The target is UPF0102 protein J6V19_01925 from Rikenellaceae, possibly a single domain of it: MFDVTSIDVGSRGEDIAMEWLREQGYYIVERNWRIGHYEIDIIAQHFDTLHFVEVKTRKLGGWQSPYDSIDSRKIAALRRGALAYRNIHHTPFEIQFDLIAIVIDDHGNYTLEYTERII

The starting design is a helical minibinder of 94 residues: MTEEEEEERYLKEKLPEVLGIFFSAQKFFAKAIKEGKIDEEEARELIAQLEYAEEEVERLIEEGKYDVPFLKFLLKIVSGILEEAKEVLRRLSR

Predicted starting complex, target first:
């Protein structure tokens, strides 16, 4: 019997985050954007701002906190990734870094918390 | 028209026009998605504006006089939202 609870929680979380952002009026410019060592989960446009969004997804009842802090190395990588993106595309837009935290239960229900300006 | 006047028109007229169309469409279609309903006449007008914006950006890229990396980014987002707008209109039209 296959274990029906074996779900790719991270991929599911990113799909949830993208649809939620679209419903809030954001245009998704990039998903899983990579250049060199920089990885950005979601880049979204809203008016004159490019939002560089980190998505954290956890299973309900897991030992780890769904709101684990983003360490300084991840913050530095996000900043450098955003600067690289701007340098490649020459965008004049404001840059903002956000977090979407998602907790998914065994039944597929979820909660989502969006935190703007984590840097 | 001098090169200076042409650059001024690009910076102060064409780019703001394209961005304004993009922002207006973004707001309108996001609201339509959230509410599950759409004003079809306004949607068709915004789609026509997006098509005009797409053509303008393509022309500016072909001219090669301006910031091509940025114009390509503009084309990406204008073309992307144009395709999304058509899908939203199809889905919500009855």
């Amino acid at each position: 019997m296959f274990d029906v609870t074996s779900i790719d929680v991270g991929s599911r979380g990113e799909d949830i985050a993208m649809e939620w952002l679209r419903e809030q009026g954001y245009y998704i410019v990039e998903r899983n954007w990579r250049i060199g060592h920089y990885e950005i989960d979601i880049i979204a446009q809203h008016f004159d701002t490019l939002h560089f969004v980190e998505v954290k997804t956890r299973k309900l009842g897991g030992w780890q906190s769904p709101y684990d802090s983003i360490d300084s190395r991840k913050i530095a990588a996000l900043r450098r990734g955003a600067l690289a993106y701007r340098n490649i595309h020459h965008t004049p837009f404001e840059i903002q870094f956000d977090l979407i935290a998602i907790v998914i239960d065994d039944h597929g229900n979820y909660t989502l918390e969006y935190t703007e300006r984590i840097i | 028209m001098t090169e200076e006047e042409e650059e001024e028109r690009y910076l102060k007229e064409k780019l703001p026009e394209v961005l304004g169309i993009f922002f207006s469409a973004q707001k309108f279609f996001a609201k339509a998605i959230k509410e599950g309903k759409i004003d079809e006449e306004e949607a068709r007008e915004l789609i026509a504006q997006l098509e005009y914006a797409e053509e303008e950006v393509e022309r500016l890229i072909e001219e090669g006089k301006y910031d091509v990396p940025f114009l390509k980014f503009l084309l990406k987002i204008v073309s992307g939202i144009l395709e999304e707008a058509k899908e939203v209109l199809r889905r919500l039209s009855r």

The target site combines strand residues such as Tyr27, Val29 and Glu30, helical residues such as Arg22 and Tyr85, and loops around Gly25, Phe47 and His90 to Phe93. The binder meets it mainly with helices 1 and 3.

All structures here are computed, and every effect comes from a model's rating of the predicted interface, with nothing measured. Mutations always refer to the binder, and each design is built on and compared with the incumbent, the leading design at that point.

What does p.Lys76Arg do in helix 3? The design ranks worse. Arginine keeps lysine's salt bridge to target Glu30 and adds a hydrogen bond to target Tyr85, but binder positions 76 and 77 both leave target Val29. That lost packing may outweigh the new bond.

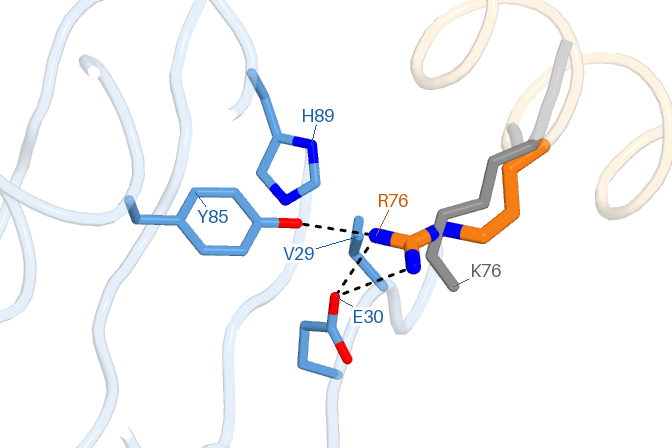
At p.Lys76Arg, the old side chain is gray, the new one orange, and target Val29, Glu30, Tyr85 and His89 blue. In every panel, a dashed line is a polar contact in that particular model; a bond that most other predictions lack is treated as absent in the text.

How does p.Gln26Lys/p.Ile33Val/p.Lys34Met fare in helix 1? It ranks far worse, and the model cannot place the binder reliably. Gln26 hydrogen-bonds to the target backbone, whereas Ile33 and Lys34 contribute little contact. Lysine cannot both donate and accept as an amide does, a plausible but unisolated cause.

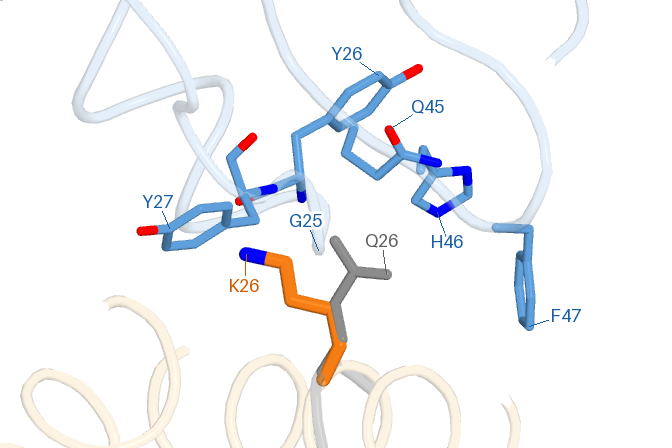
The p.Gln26Lys variant is laid onto the earlier pose, near target Gly25, Gln45 and Phe47.

What about p.Ala30Gly/p.Gln49His? This pair also ranks far worse, leaving the docking uncertain. Ala30, in helix 1, rests against target Gly25, while Gln49, in helix 2, has no lasting partner. Glycine removes a methyl group and may loosen the helix, though either mutation could contribute.

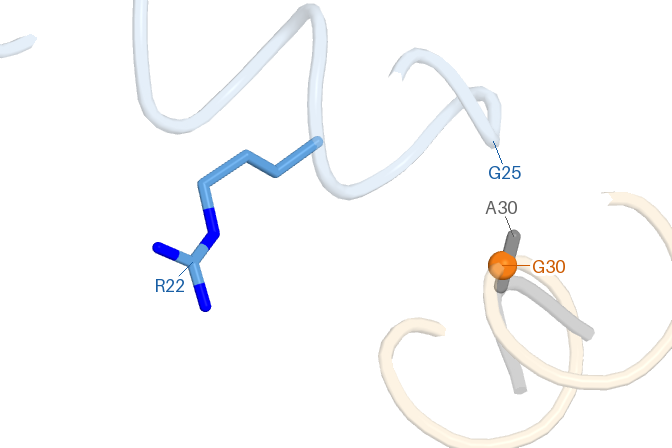
Here p.Ala30Gly appears with target Arg22 and Gly25.

Does p.Lys34Arg alone change anything? The ranking is about the same, so the starting design stays. Lysine at this helix 1 position has no regular partner, and arginine only grazes target Glu23, apparently too lightly for their opposite charges to matter.

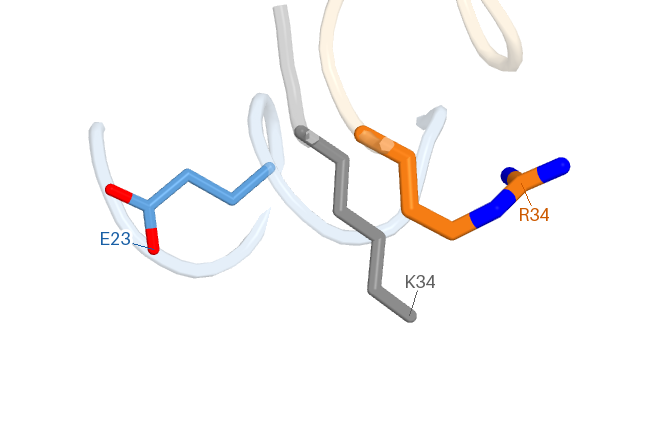
The view shows p.Lys34Arg and target Glu23.

What follows from p.Glu84Phe in helix 3? The design ranks far worse, with no dependable binding arrangement. Glu84 forms a salt bridge with target Arg22 and lies against target Tyr27. Phenylalanine cannot supply that charge, and its rigid ring may fit poorly here.

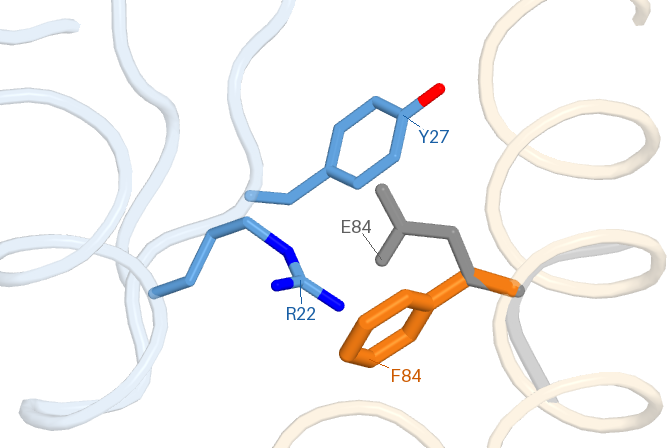
The p.Glu84Phe variant is overlaid on the earlier pose beside target Arg22 and Tyr27.

How does p.Lys34Arg/p.Leu46Lys/p.Lys76Arg compare? It ranks better and becomes the incumbent. Arg76 retains the salt bridge to target Glu30 and hydrogen-bonds to the backbone of target Val29. Neither position 34 nor position 46, in helix 2, holds the target before or after. Since neither arginine helps alone, Lys46 may act indirectly, or the combination may matter.

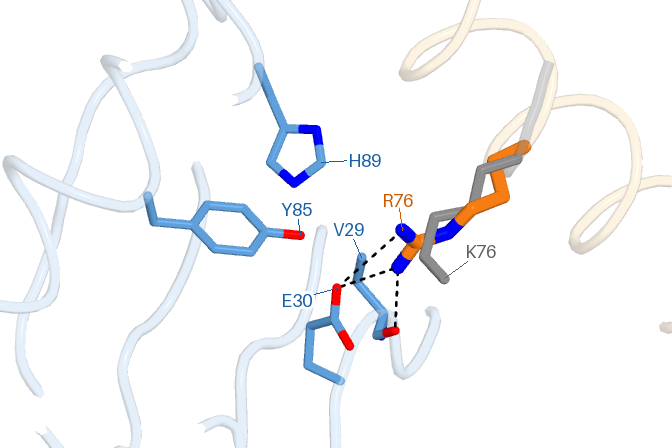
Target Val29, Glu30, Tyr85 and His89 accompany p.Lys76Arg.

What does p.Ala30Gly do by itself? It ranks far worse, and the binder's placement becomes unreliable. The incumbent's Ala30 only brushes target Gln24 and Gly25, so lost contact explains little. Alanine's stronger preference for a helix may be what counts.

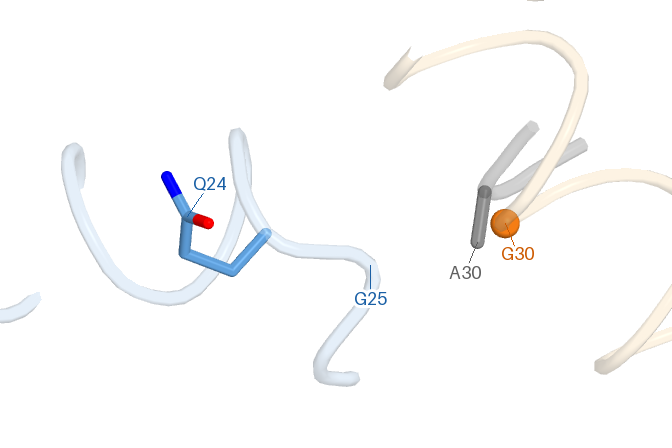
This close-up places p.Ala30Gly by target Gln24 and Gly25.

What happens with p.Pro69Val, early in helix 3? The design ranks better, and Val69 is carried forward. Proline contacts target His90, while valine reaches target His89 as well. The broader packing may explain the gain, as may a new hydrogen bond from binder Arg76 to target Tyr85, although binder Phe70 loses its backbone bond to target His89.

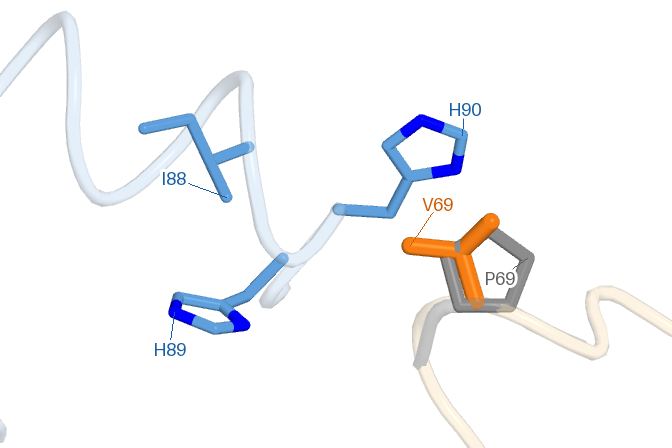
Target Ile88, His89 and His90 are drawn with p.Pro69Val.

Where does p.Asp67Asn/p.Phe73Lys/p.Ile81Lys land? It ranks far worse, and the binder docks differently. Loop residue 67 loses its hydrogen bond to target His90. In helix 3, position 73 trades a largely nonpolar patch around target Val29, Leu50 and Tyr85 for a salt bridge with target Asp48, and position 81 leaves target Tyr27. Charged side chains probably suit these packing positions poorly.

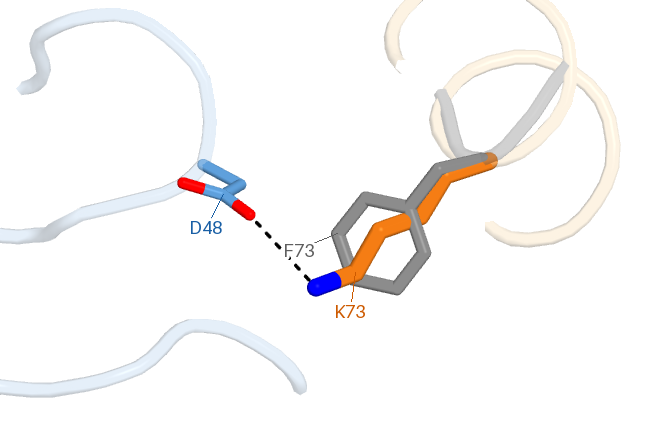
The old binder is laid onto the new pose to show p.Phe73Lys with target Asp48.

How does helix 3 respond to p.Phe70Ile/p.Ile81His/p.Glu84Ala? The result ranks far worse and yields no trustworthy complex. In the incumbent, Phe70 covers target His90 to Pro92, Ile81 leans on target Tyr27, and Glu84 pairs with target Arg22. Shape, polarity and charge change together, so the blame cannot be divided.

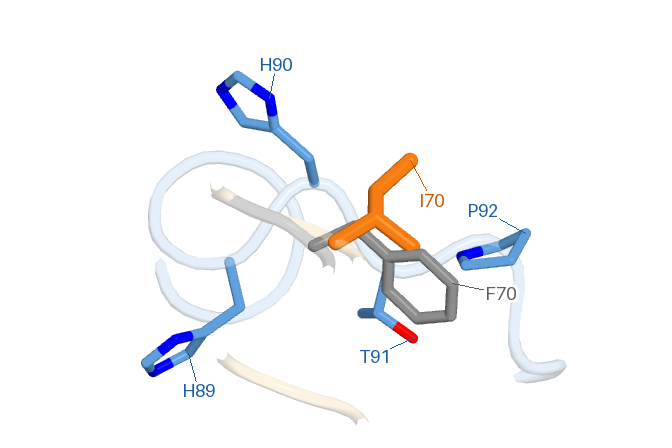
The p.Phe70Ile variant is superposed on the earlier pose, by target His89 to Pro92.

What is the effect of p.Ala30Ser? The design ranks far worse, with the docking unresolved. Binder Ala30 skims target Glu23 to Gly25, and serine adds only a hydroxyl. Like glycine, however, serine favors helices less than alanine, which could explain both results.

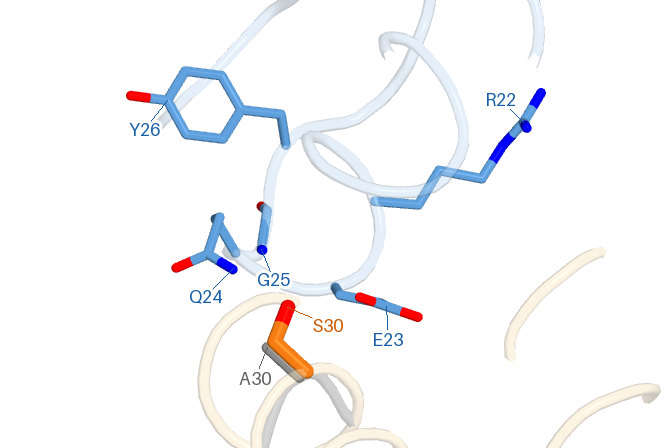
Laid onto the earlier pose, p.Ala30Ser is shown with target Arg22 to Tyr26.

What comes of p.Phe23Tyr/p.Lys86Arg? It ranks better, and both mutations enter the incumbent. In helix 1, the ring at position 23 stays on target Phe47 and exchanges contact with target Asp48 for target His46. Position 86, in helix 3, remains off the interface. Tyrosine's more polar ring may suit this loop, but its effect is not isolated.

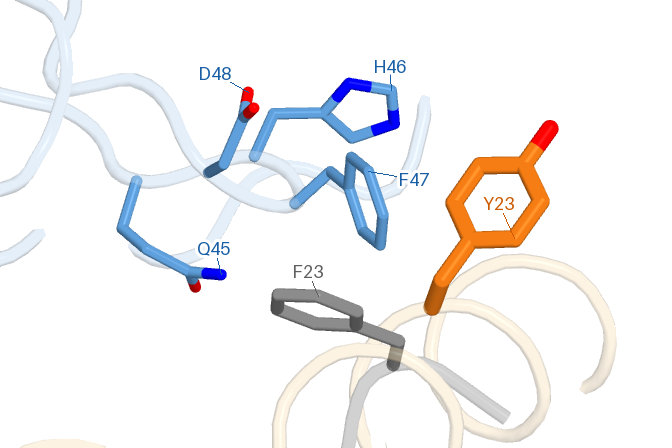
Target Gln45 to Asp48 are shown around p.Phe23Tyr.

Does the reversion p.Arg76Lys make a difference? It ranks about level, and Arg76 stays. Both side chains form the salt bridge with target Glu30, suggesting that either positive residue serves in this background.

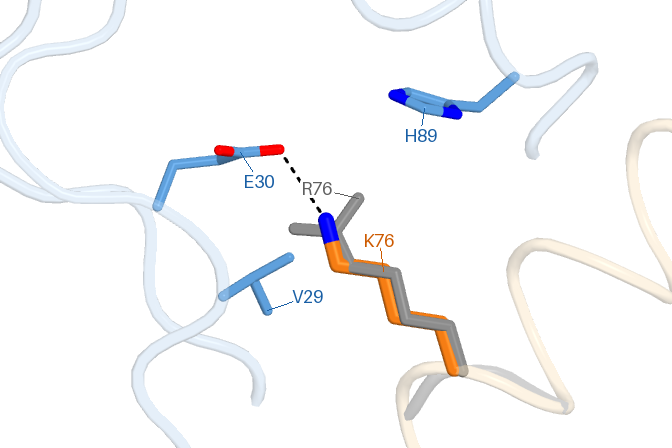
Here p.Arg76Lys is seen with target Val29, Glu30 and His89.

How does p.Gln26Tyr perform? It ranks far worse. Binder Gln26 hydrogen-bonds to target Gln45 and the backbone of target Gly25. Tyrosine instead lies along target Gly25 to Tyr27 and bonds to the backbone of target Tyr26. Binder Leu19 and Phe73 both lose contacts, suggesting that the larger ring disturbs the fit elsewhere.

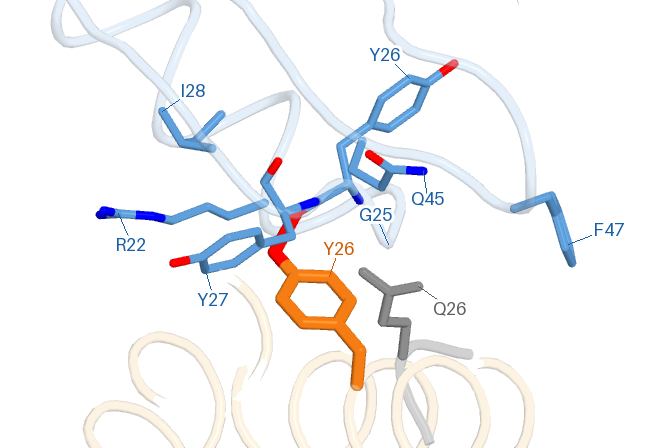
The drawing shows p.Gln26Tyr with target Gly25, Tyr26, Tyr27 and Gln45.

What does p.Tyr23Gly/p.Ala30Gly/p.Arg76Lys produce? This design ranks worse. Without its ring, position 23 leaves target His46 and scarcely reaches target Phe47, while Lys76 keeps the salt bridge. Gly30 still skims the target, and the contacts do not explain why the drop is milder than with the earlier Gly30 designs.

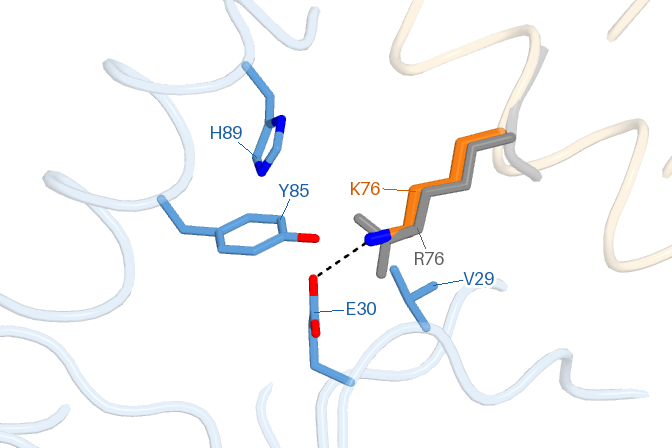
Target Val29, Glu30, Tyr85 and His89 appear alongside p.Arg76Lys.

And p.Val69Glu/p.Phe70Ser/p.Glu84Leu, all in helix 3? The ranking is essentially unchanged, and the incumbent stands. Glu69 keeps only target His90, Ser70 gives up broad ring packing but hydrogen-bonds to that histidine's backbone, and Leu84 loses target Arg22 and Tyr27. New contacts, including binder Phe22 with target Phe93, may compensate. The salt bridge at 84 thus seems dispensable in this combination.

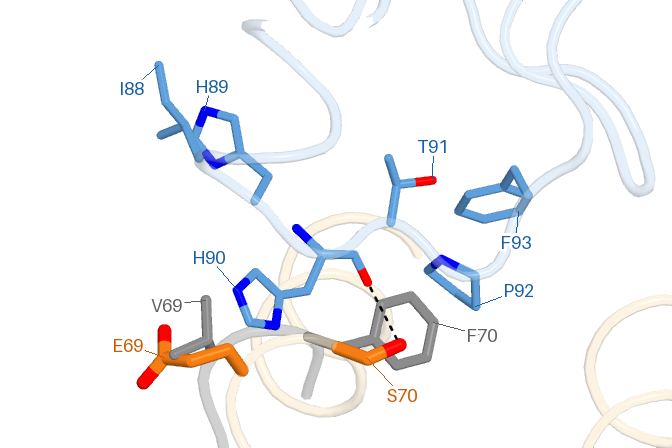
Both p.Phe70Ser and p.Val69Glu are drawn with target Ile88 to Phe93.

How does p.Phe70Tyr/p.Gly80Asp turn out? It ranks far worse. Tyr70 keeps target His90 and Pro92 but loses target Thr91. Further along helix 3, Asp80 hydrogen-bonds to target Tyr27, which glycine hardly reaches, while binder Glu84 loses its salt bridge. The added side chain may crowd this close approach, though neither mutation is tested alone.

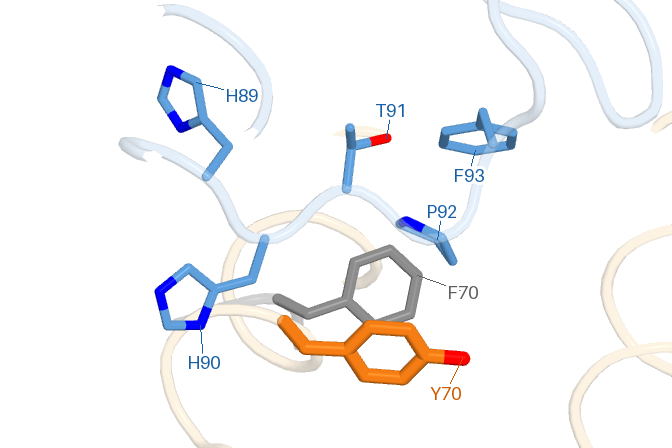
This view sets p.Phe70Tyr against target His89 to Phe93.

What results from p.Arg34Asp/p.Phe73Lys/p.Ile81Met? The design ranks far worse and adopts another pose. The incumbent's Arg34 hydrogen-bonds to the backbone of target Glu23, a link that aspartate loses, and Met81 leaves target Tyr27. Lys73 again pairs with target Asp48, retaining only target Phe93 from the old patch, so this recurring mutation is a likely contributor.

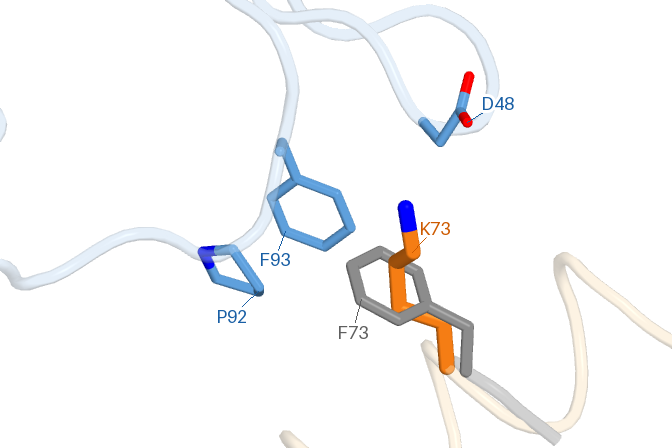
With the old binder laid onto the new pose, p.Phe73Lys is shown near target Asp48, Pro92 and Phe93.

What does p.Phe73Gly do? It ranks far worse. The binder's ring spans target Val29, Leu50, Tyr85, His89, Thr91 and Phe93, whereas glycine merely brushes target His89. Binder Asp67 also loses target His90. This single mutation supports the ring as a central anchor, though glycine may weaken helix 3 too.

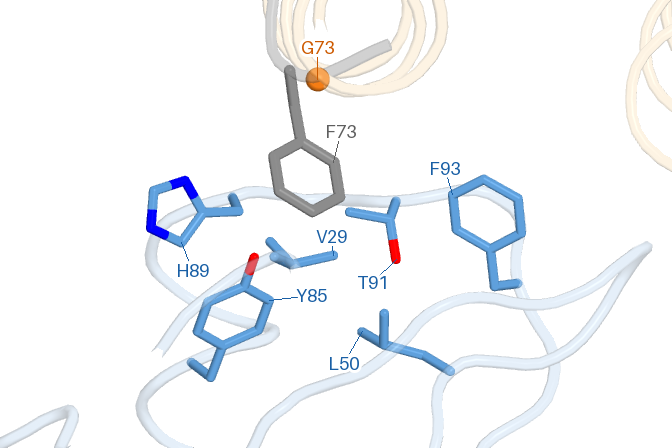
Target Val29, Leu50, Tyr85, His89, Thr91 and Phe93 surround p.Phe73Gly.

The best design overall carries p.Phe23Tyr/p.Lys34Arg/p.Leu46Lys/p.Pro69Val/p.Lys76Arg/p.Lys86Arg. It ranks far better than the start and has a confidently predicted interface: MTEEEEEERYLKEKLPEVLGIFYSAQKFFAKAIREGKIDEEEAREKIAQLEYAEEEVERLIEEGKYDVVFLKFLLRIVSGILEEAREVLRRLSR

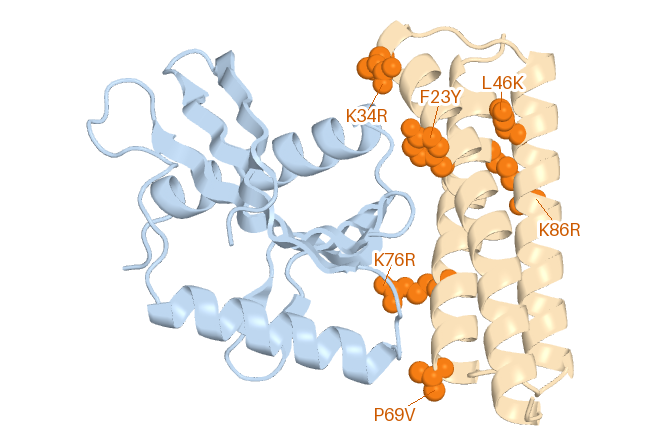
The final complex shows the target in pale blue, the binder in pale orange, and side chains that differ from the start as orange spheres.

The predictions favor a binder with a large nonpolar ring at 73, filling the target patch around Val29, Leu50 and Tyr85. In helix 1, they favor an aromatic residue at 23 against target Phe47, glutamine at 26 for hydrogen bonds to target Gly25 and Gln45, and alanine at 30. In helix 3, valine is preferred to proline at 69, and a positive residue at 76 pairs with target Glu30. Binder Ile77 and Ile81 cover target Tyr27, and binder Asp67 holds target His90, though none is tested alone. Binder Phe70 and Glu84 add contacts but can be replaced in at least one combination.

The predictions disfavor glycine at 73, glycine or serine at 30, tyrosine at 26 and phenylalanine at 84. Lysine at 26 or 73 and aspartate at 80 are also suspect, though seen only with other mutations. A new hydrogen bond or salt bridge is not, by itself, reason to expect tighter binding when existing packing is lost.